# A minibinder on the helical face of 5-carboxymethyl-2-hydroxymuconate isomerase

The starting design is a 68-residue minibinder that lays its third and fourth helices against a helical face of its target, 5-carboxymethyl-2-hydroxymuconate isomerase from Emcibacteraceae.

Target sequence: MPHLVIEYAKDLEPQLTPGQLIEKAFGGAVQSGLFTTDDIKIRVRAYEDYQIGTGENRFINITAHILSGRTVAQKSSLTDAILMQLKSLKLGAIELTVQVYNIERETYAKARF

Starting binder sequence: GNLAEYARLFPTVEELERMSDEEFARARREFRRRLDKASFDEQYLLLEVFVGNVIKALARVEERKRRQ

The two are predicted to dock like this:
């Protein structure tokens, strides 16, 4: 089901916490209506070393890996909903990006013990 | 701007329900163009109107499929 990977510029931390990013990503995924909420999996990593364009912008990037078979409308509603949640943090000048990759259904493996 | 003003700029839920994939792609490109030009505060309102309408339209289509 969906795996959300959050990557962000570490120097944003005076303005936010990783927990807030997790909350916003989760909220966007729930709002999309595509998933059972118990299946949403999120992890976050900060980067001390990064460059955006000429090197002046900070960033947050979220990659959603979701099972294949969804339409452009479904996938774009997911990315747009997550973007809306990130905008609500009101971080000022920042590079915000959200993207979706398909997981091939026939090769996906999952287990709970 | 306000929500009523922005609601008139974008397709209604009913219009979105009936769109082909090609029509939707054009509507979303227009939404993206406006979003890219909007002020920080306006971007949230644009997202709320357009994305909210799309999510509602998708839910209505899915509901009809279950009833068939």
């Amino acid at each position: 089901m969906p795996h959300l990977v959050i990557e962000y510029a570490k120097d944003l931390e005076p303005q936010l916490t990783p927990g807030q990013l997790i909350e916003k990503a989760f909220g966007g995924a729930v709002q999309s209506g595509l998933f059972t909420t118990d299946d949403i999996k999120i992890r976050v990593r900060a980067y001390e070393d990064y460059q955006i364009g000429t090197g002046e912008n900070r960033f947050i990037n979220i990659t959603a890996h979701i099972l294949s078979g969804r339409t452009v409308a479904q996938k774009s509603s997911l990315t747009d909903a997550i973007l809306m949640q990130l905008k609500s943090l009101k971080l000022g000048a920042i590079e915000l990006t959200v993207q979706v990759y398909n997981i091939e259904r026939e090769t996906y493996a999952k287990a709970r013990f | 701007g306000n929500l009523a003003e922005y609601a008139r700029l974008f397709p209604t839920v009913e219009e979105l329900e009936r769109m082909s994939d090609e029509e939707f792609a054009r509507a979303r490109r227009e939404f993206r163009r406006r979003l890219d030009k909007a002020s920080f505060d306006e971007q949230y309102l644009l997202l709320e109107v357009f994305v909210g309408n799309v999510i509602k339209a998708l839910a209505r289509v899915e509901e009809r499929k279950r009833r068939q």

From helix 3, the binder's F24 rests on the target's V72 and A73, while R28 lies against S76 and forms a salt bridge with D80. Helix 4 supplies the rest of the interface. At one end, F40 touches the target's K87 and K90, Q43 hydrogen-bonds to K87, and Y44 covers M84 and S88. In the middle, L47 meets the target's L83, M84 and K87, and V51 sits on D80 and A81. Farther along, I55 reaches the target's Q31, and L58 lies on A73 and Q74.

All the structures and outcomes here are computed predictions, and none has been confirmed by experiment. Each trial makes one or more substitutions in the binder and is compared with the baseline, the best design up to that point.

## The end of helix 4 near the target's K87

Trial 1 makes the substitution F40S, and the modelled interaction gets much stronger. The phenylalanine lay against the target's K87 and K90, whereas serine gives up that packing and hydrogen-bonds to K87. Farther along the helix, the binder's I55 picks up the target's S32. Lysine has a hydrocarbon stem and a charged tip, so it can accept either a nonpolar or a polar partner, and here a small polar one appears to suit it better. F40S enters the baseline.

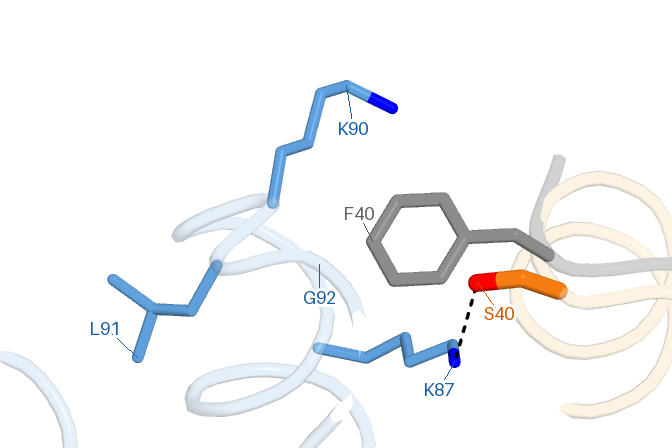
F40S beside the target's K87 and K90, with the old side chain in gray, the new one in orange and target residues in blue. These views use one predicted model apiece and draw its polar contacts as dashes; the text follows the consensus of the predictions, so the two can differ.

Trial 2, Y44F, leaves the modelled interaction about the same. In the baseline, the tyrosine touches the target's M84, K87 and S88. Phenylalanine keeps K87 and S88 but loses M84. Since the two side chains differ only by a hydroxyl, that group seems to add little. The baseline keeps tyrosine.

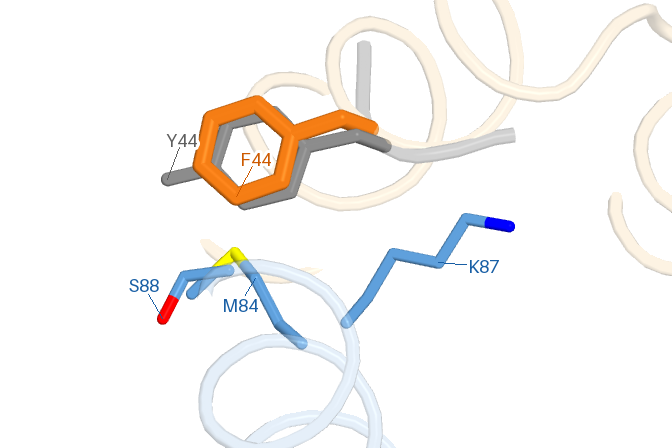
Y44F with the target's M84, K87 and S88.

With D41E in trial 3, the modelled interaction again holds level. Neither aspartate nor glutamate makes lasting contact with the target, and lengthening a side chain that has no partner, without changing its charge, would be expected to do little. D41 stays.

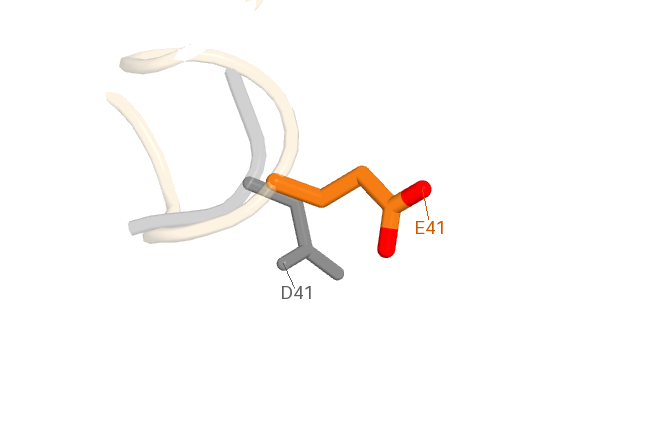
D41E, with no target residue near enough to be drawn.

## Helix 3 and the target's V72 and D80

Trial 4 combines A25I/G52P and strengthens the modelled interaction. Alanine at 25 had no stable contact, but the longer isoleucine reaches the target's V72, pairing one branched hydrocarbon with another. Position 52, in helix 4, makes no stable contact as either glycine or proline. Nearby, the target's M84 gains the binder's V51 as a partner and loses Y44.

The new packing on V72 is a plausible source of the gain. However, proline constrains the backbone and could adjust how helix 4 sits, so neither substitution can be credited alone. Both are carried forward.

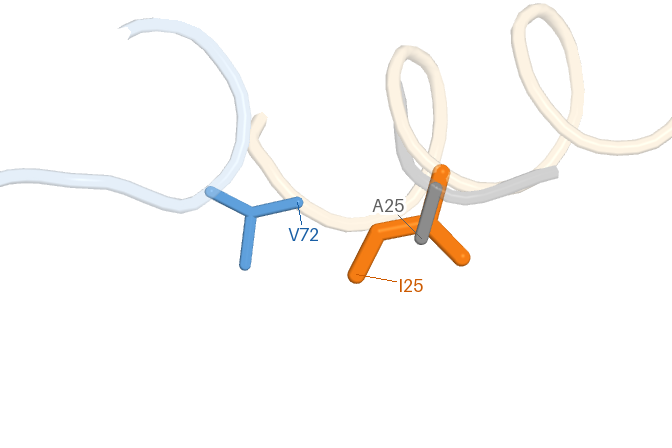
A25I next to the target's V72.

In trial 5, R28Q makes the modelled interaction far weaker. Arginine lay along the target's S76 and paired its positive charge with D80. The shorter, neutral glutamine hydrogen-bonds to S76 but cannot form the salt bridge, and the binder's F24 and I25 both lose contact with V72. This suggests that the charge pair also helps hold helix 3 where its nonpolar residues can reach the target. Arginine is retained.

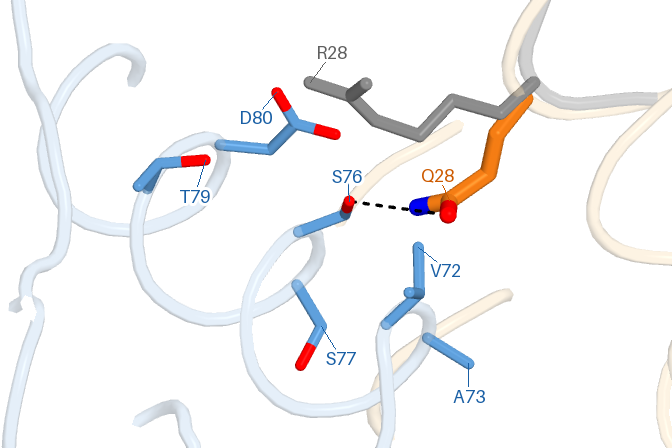
R28Q among target residues that include V72, S76 and D80.

## Helix 4 from the target's D80 to Q31 and A73

Trial 6 introduces I55E, and the modelled interaction weakens sharply. Isoleucine packed against the target's Q31 and S32. Glutamate still touches Q31 and even hydrogen-bonds to it, but loses S32. A carboxylate is costly to draw out of water, and a bond to a neutral partner may not repay that cost. Polar target residues can evidently be better served by a nonpolar neighbour, and I55 stays.

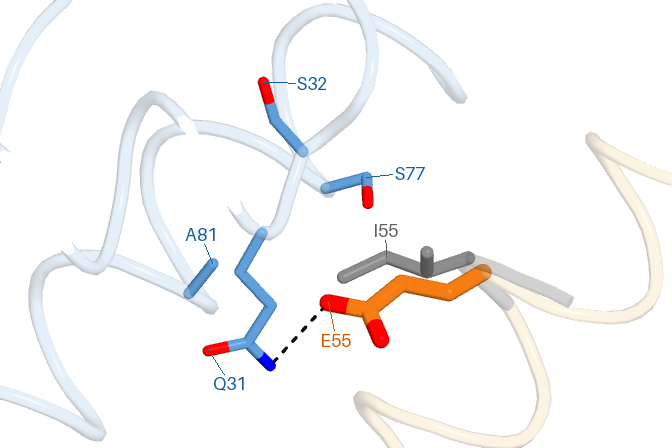
I55E with the target's Q31, S32, S77 and A81.

L58F, in trial 7, also gives a much weaker modelled interaction. Leucine rested on the target's A73 and Q74, whereas the ring keeps A73 and trades Q74 for S77. The binder's F24 also comes away from V72. Both side chains are hydrophobic, so the difficulty is probably shape: a broad, rigid ring may not fit where both binder helices approach A73. Leucine remains.

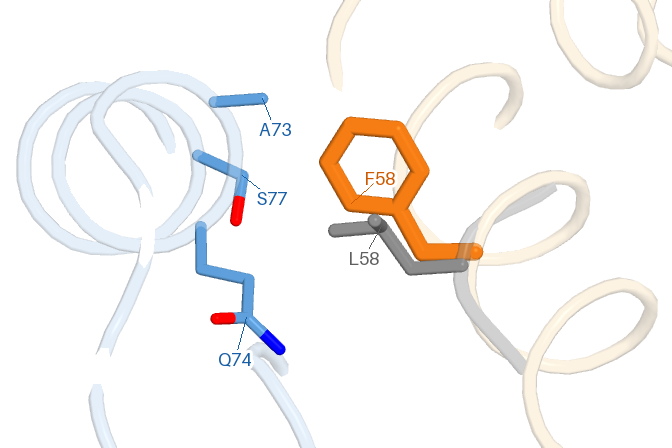
L58F against the target's A73, Q74 and S77.

Trial 8 tests F50W, and the modelled interaction gets stronger. Phenylalanine only grazed the target's D80, while tryptophan both packs against it and hydrogen-bonds to it. The binder's Y44 also regains M84. Unlike phenylalanine, tryptophan has a ring NH that can donate to a carboxylate, so it probably helps by adding surface and a polar partner together. W50 joins the baseline, and the target's D80 is now engaged from both binder helices.

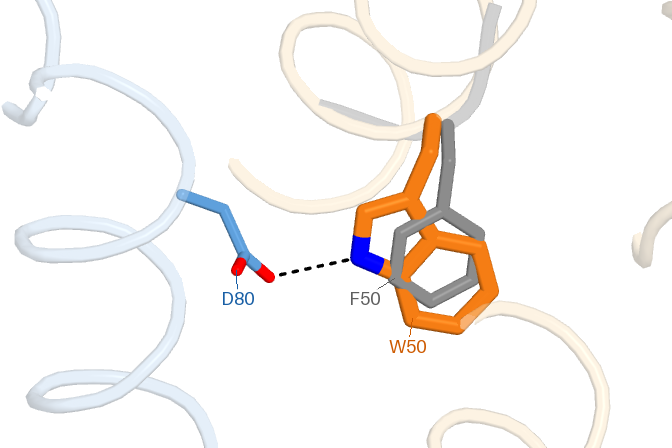
F50W beside the target's D80.

## The centre of the site and its edges

After V51Q in trial 9, the modelled interaction is far weaker. Valine sat on the target's D80, A81 and M84. Glutamine keeps D80 and A81 and hydrogen-bonds to S77, including its backbone, but loses M84. Other packing goes too: the binder's Y44 leaves M84, W50 no longer packs on D80, and I55 leaves S32. The longer polar side chain appears to win its hydrogen bonds at the expense of the fit along the helix. The baseline keeps valine.

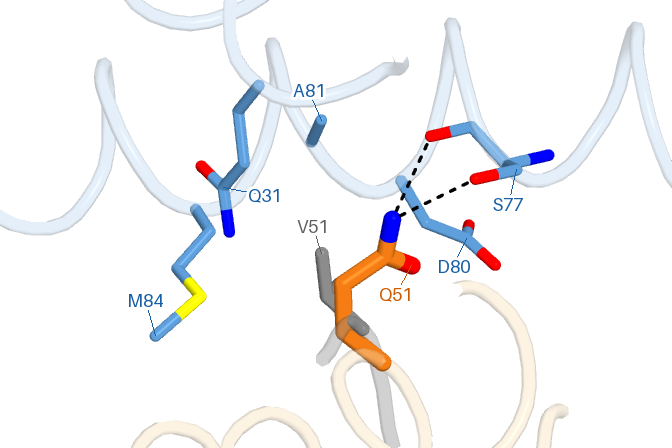
V51Q with the target's S77, D80, A81 and M84.

Trial 10 returns to the end of the helix with S40D, which makes no appreciable difference to the modelled interaction. Serine's hydrogen bond to the target's K87 becomes a salt bridge. Either small polar residue seems adequate, perhaps because water weakens charge pairing at the edge of a site. Compared with R28Q, this shows that the worth of a salt bridge can depend on where it sits. S40 stays.

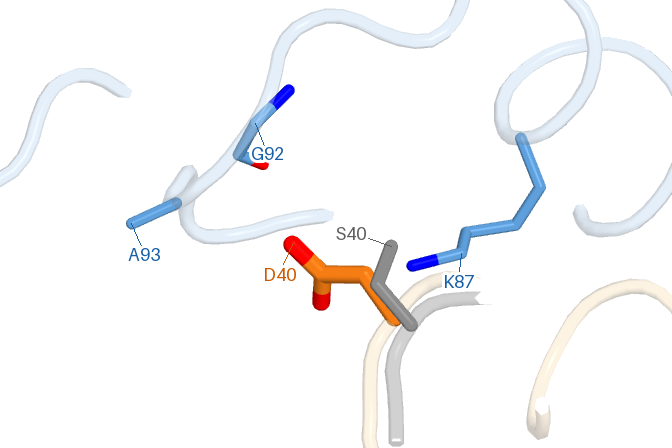
S40D near the target's K87, G92 and A93.

V51S weakens the modelled interaction in trial 11. Of valine's target partners, serine keeps only D80 and loses the nonpolar A81 and M84. It is probably too small and too polar to cover that patch, and it is not adopted.

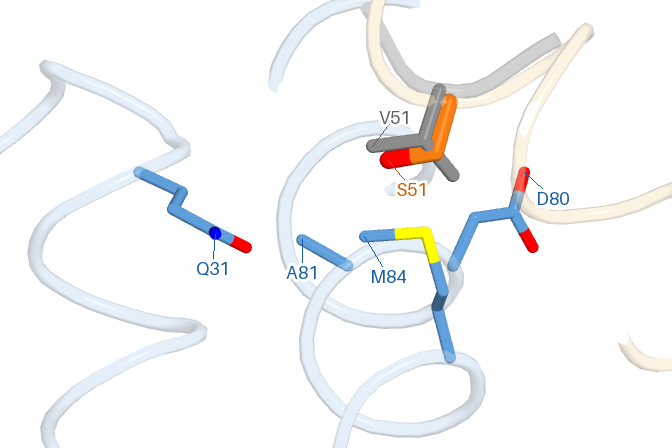
V51S facing the target's D80, A81 and M84.

Trial 12 puts a larger residue at the same position, V51F, and the modelled interaction gets much weaker. The ring keeps the target's A81 and M84 and reaches Q31 and S77, but loses D80. Its neighbours on the binder rearrange: L47 trades K87 for D80, Y44 loses M84, and W50 stops packing on D80. Taken with glutamine and serine, this points to a snug space that favors a compact nonpolar side chain. V51 is kept.

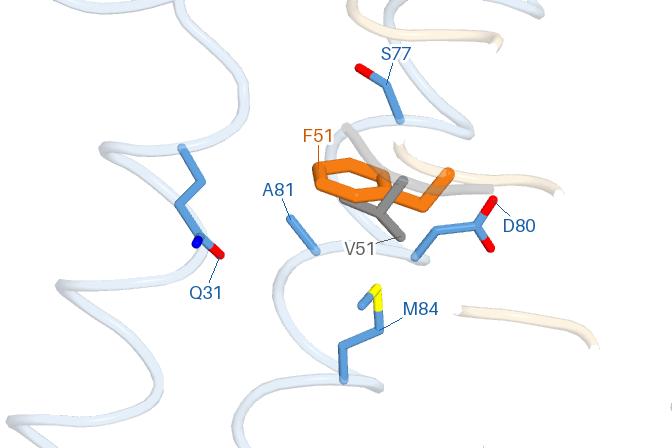
V51F among the target's Q31, S77, D80, A81 and M84.

The modelled interaction gets weaker with I55Y in trial 13. Tyrosine keeps isoleucine's contacts with the target's Q31 and S32 and extends to G33, so the contacts alone do not explain the decline. As with glutamate, the replacement may simply fit this spot less well than a branched hydrocarbon. Isoleucine remains in the baseline.

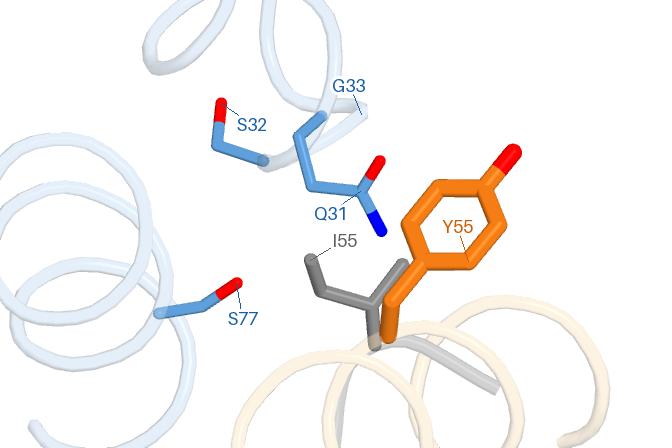
I55Y with the target's Q31, S32 and G33.

## Nonpolar packing across helices 3 and 4

Trial 14 pairs V51N/L58R, and the modelled interaction is far weaker. Valine had covered the target's D80, A81 and M84, and leucine A73 and Q74. With both replaced, the prediction finds no reliable placement for the binder, so no new contacts can be described. Putting polar or charged groups at both packing positions plausibly undermines the seating of helix 4, but their separate effects are unknown. Neither is kept.

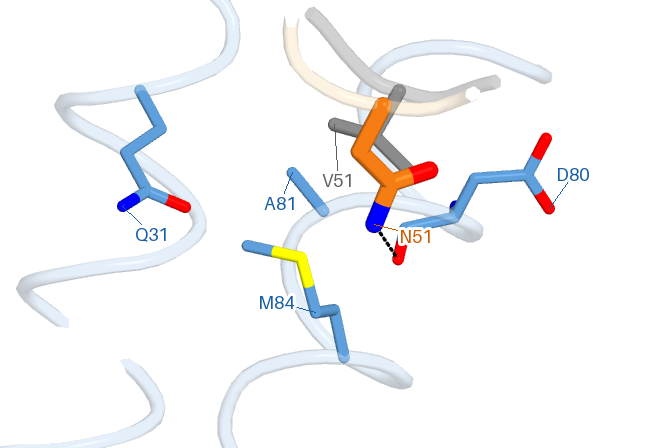
V51N with the target's Q31, D80, A81 and M84.

Trial 15, I25S/L47V, greatly weakens the modelled interaction. Serine at 25 scarcely reaches the target's V72, on which isoleucine packed. Valine at 47 keeps M84 and K87 but loses leucine's contact with L83. The binder also loses the hydrogen bond from S40 to K87 and the packing of Y44 on M84 and W50 on D80. Shorter side chains on both helices probably loosen the fit, although the loss cannot be divided between them. The baseline is unchanged.

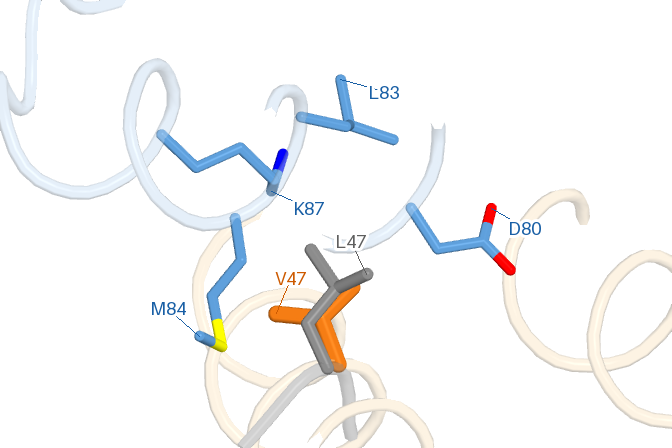
L47V beside the target's L83, M84 and K87.

Trial 16 repeats Y44F, now in a baseline containing I25, W50 and P52, and the modelled interaction is essentially unchanged. This time phenylalanine preserves tyrosine's packing on the target's M84, K87 and S88. The same outcome in two backgrounds supports the view that the hydroxyl is dispensable. Y44 stays.

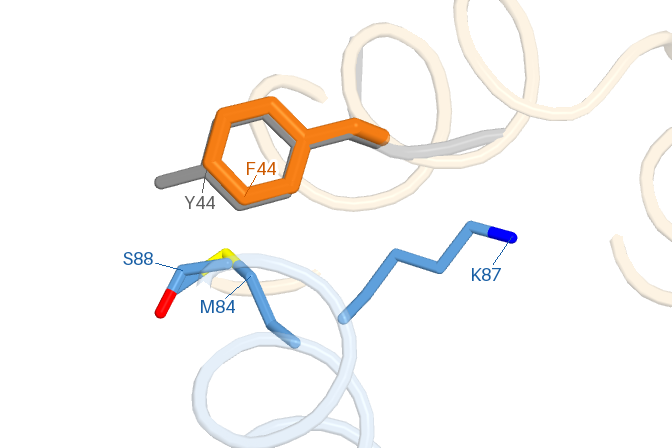
Y44F in the later baseline, with the target's M84, K87 and S88.

In trial 17, F24N/I55T leaves the modelled interaction much weaker. Phenylalanine covered the target's V72 and A73, while asparagine only brushes A73. Threonine keeps S32 but loses isoleucine's contact with Q31, which the binder's V51 now touches. Each substitution replaces nonpolar surface with a smaller polar group, and either or both could account for the loss. Neither is carried forward.

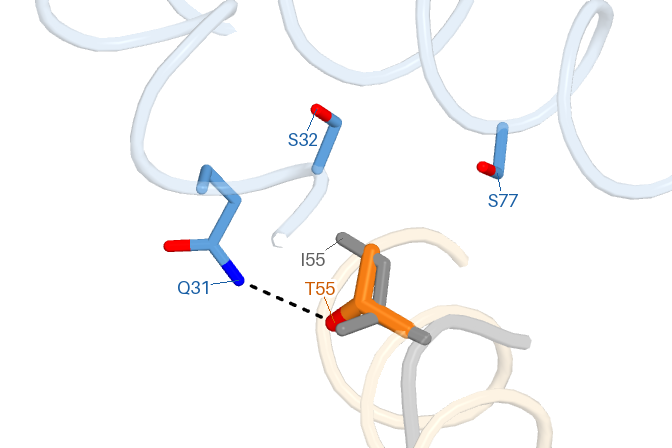
I55T near the target's Q31, S32 and S77.

## What the target wants from a binder

The best design is the baseline established in trial 8, carrying A25I/F40S/F50W/G52P. Its modelled interaction is much stronger than that of the starting design, and its interface is predicted with confidence.

Final binder sequence: GNLAEYARLFPTVEELERMSDEEFIRARREFRRRLDKASSDEQYLLLEVWVPNVIKALARVEERKRRQ

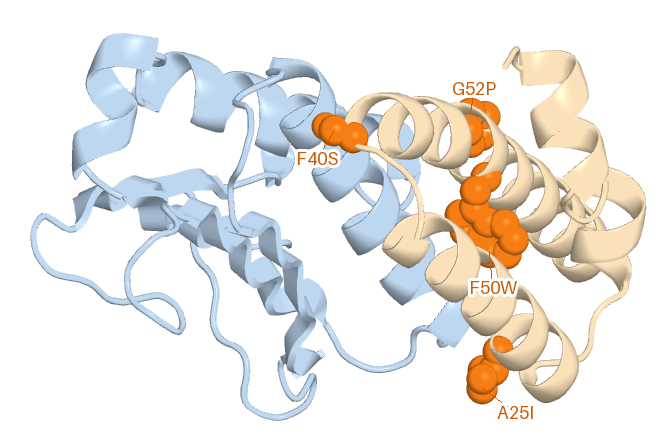
The whole final complex, with the target in pale blue, the binder in pale orange and the side chains that differ from the start as orange spheres.

The predictions favor a binder that engages the target's D80 from both helices, with arginine at 28 for the salt bridge and tryptophan at 50 for packing and a hydrogen bond. Around this they favor nonpolar side chains of closely matched size: valine at 51 on A81 and M84, isoleucine at 55 on Q31 and S32, and leucine at 58 on A73 and Q74. The binder's F24 and I25 over V72, and L47 on L83 and M84, fit the same pattern, though they were changed only in pairs with other substitutions. The separate contribution of P52 is unresolved.

There is more freedom near the target's K87. Binder position 40 does better with a small polar residue, serine or aspartate, than with phenylalanine. Position 44 accepts tyrosine or phenylalanine, and position 41 either acidic residue. Q43 hydrogen-bonds to K87 but was never varied.

The predictions argue against removing the charge at 28, putting aromatic rings at 51, 55 or 58, and trading well-fitted nonpolar side chains for polar ones, even when the replacement makes a new hydrogen bond.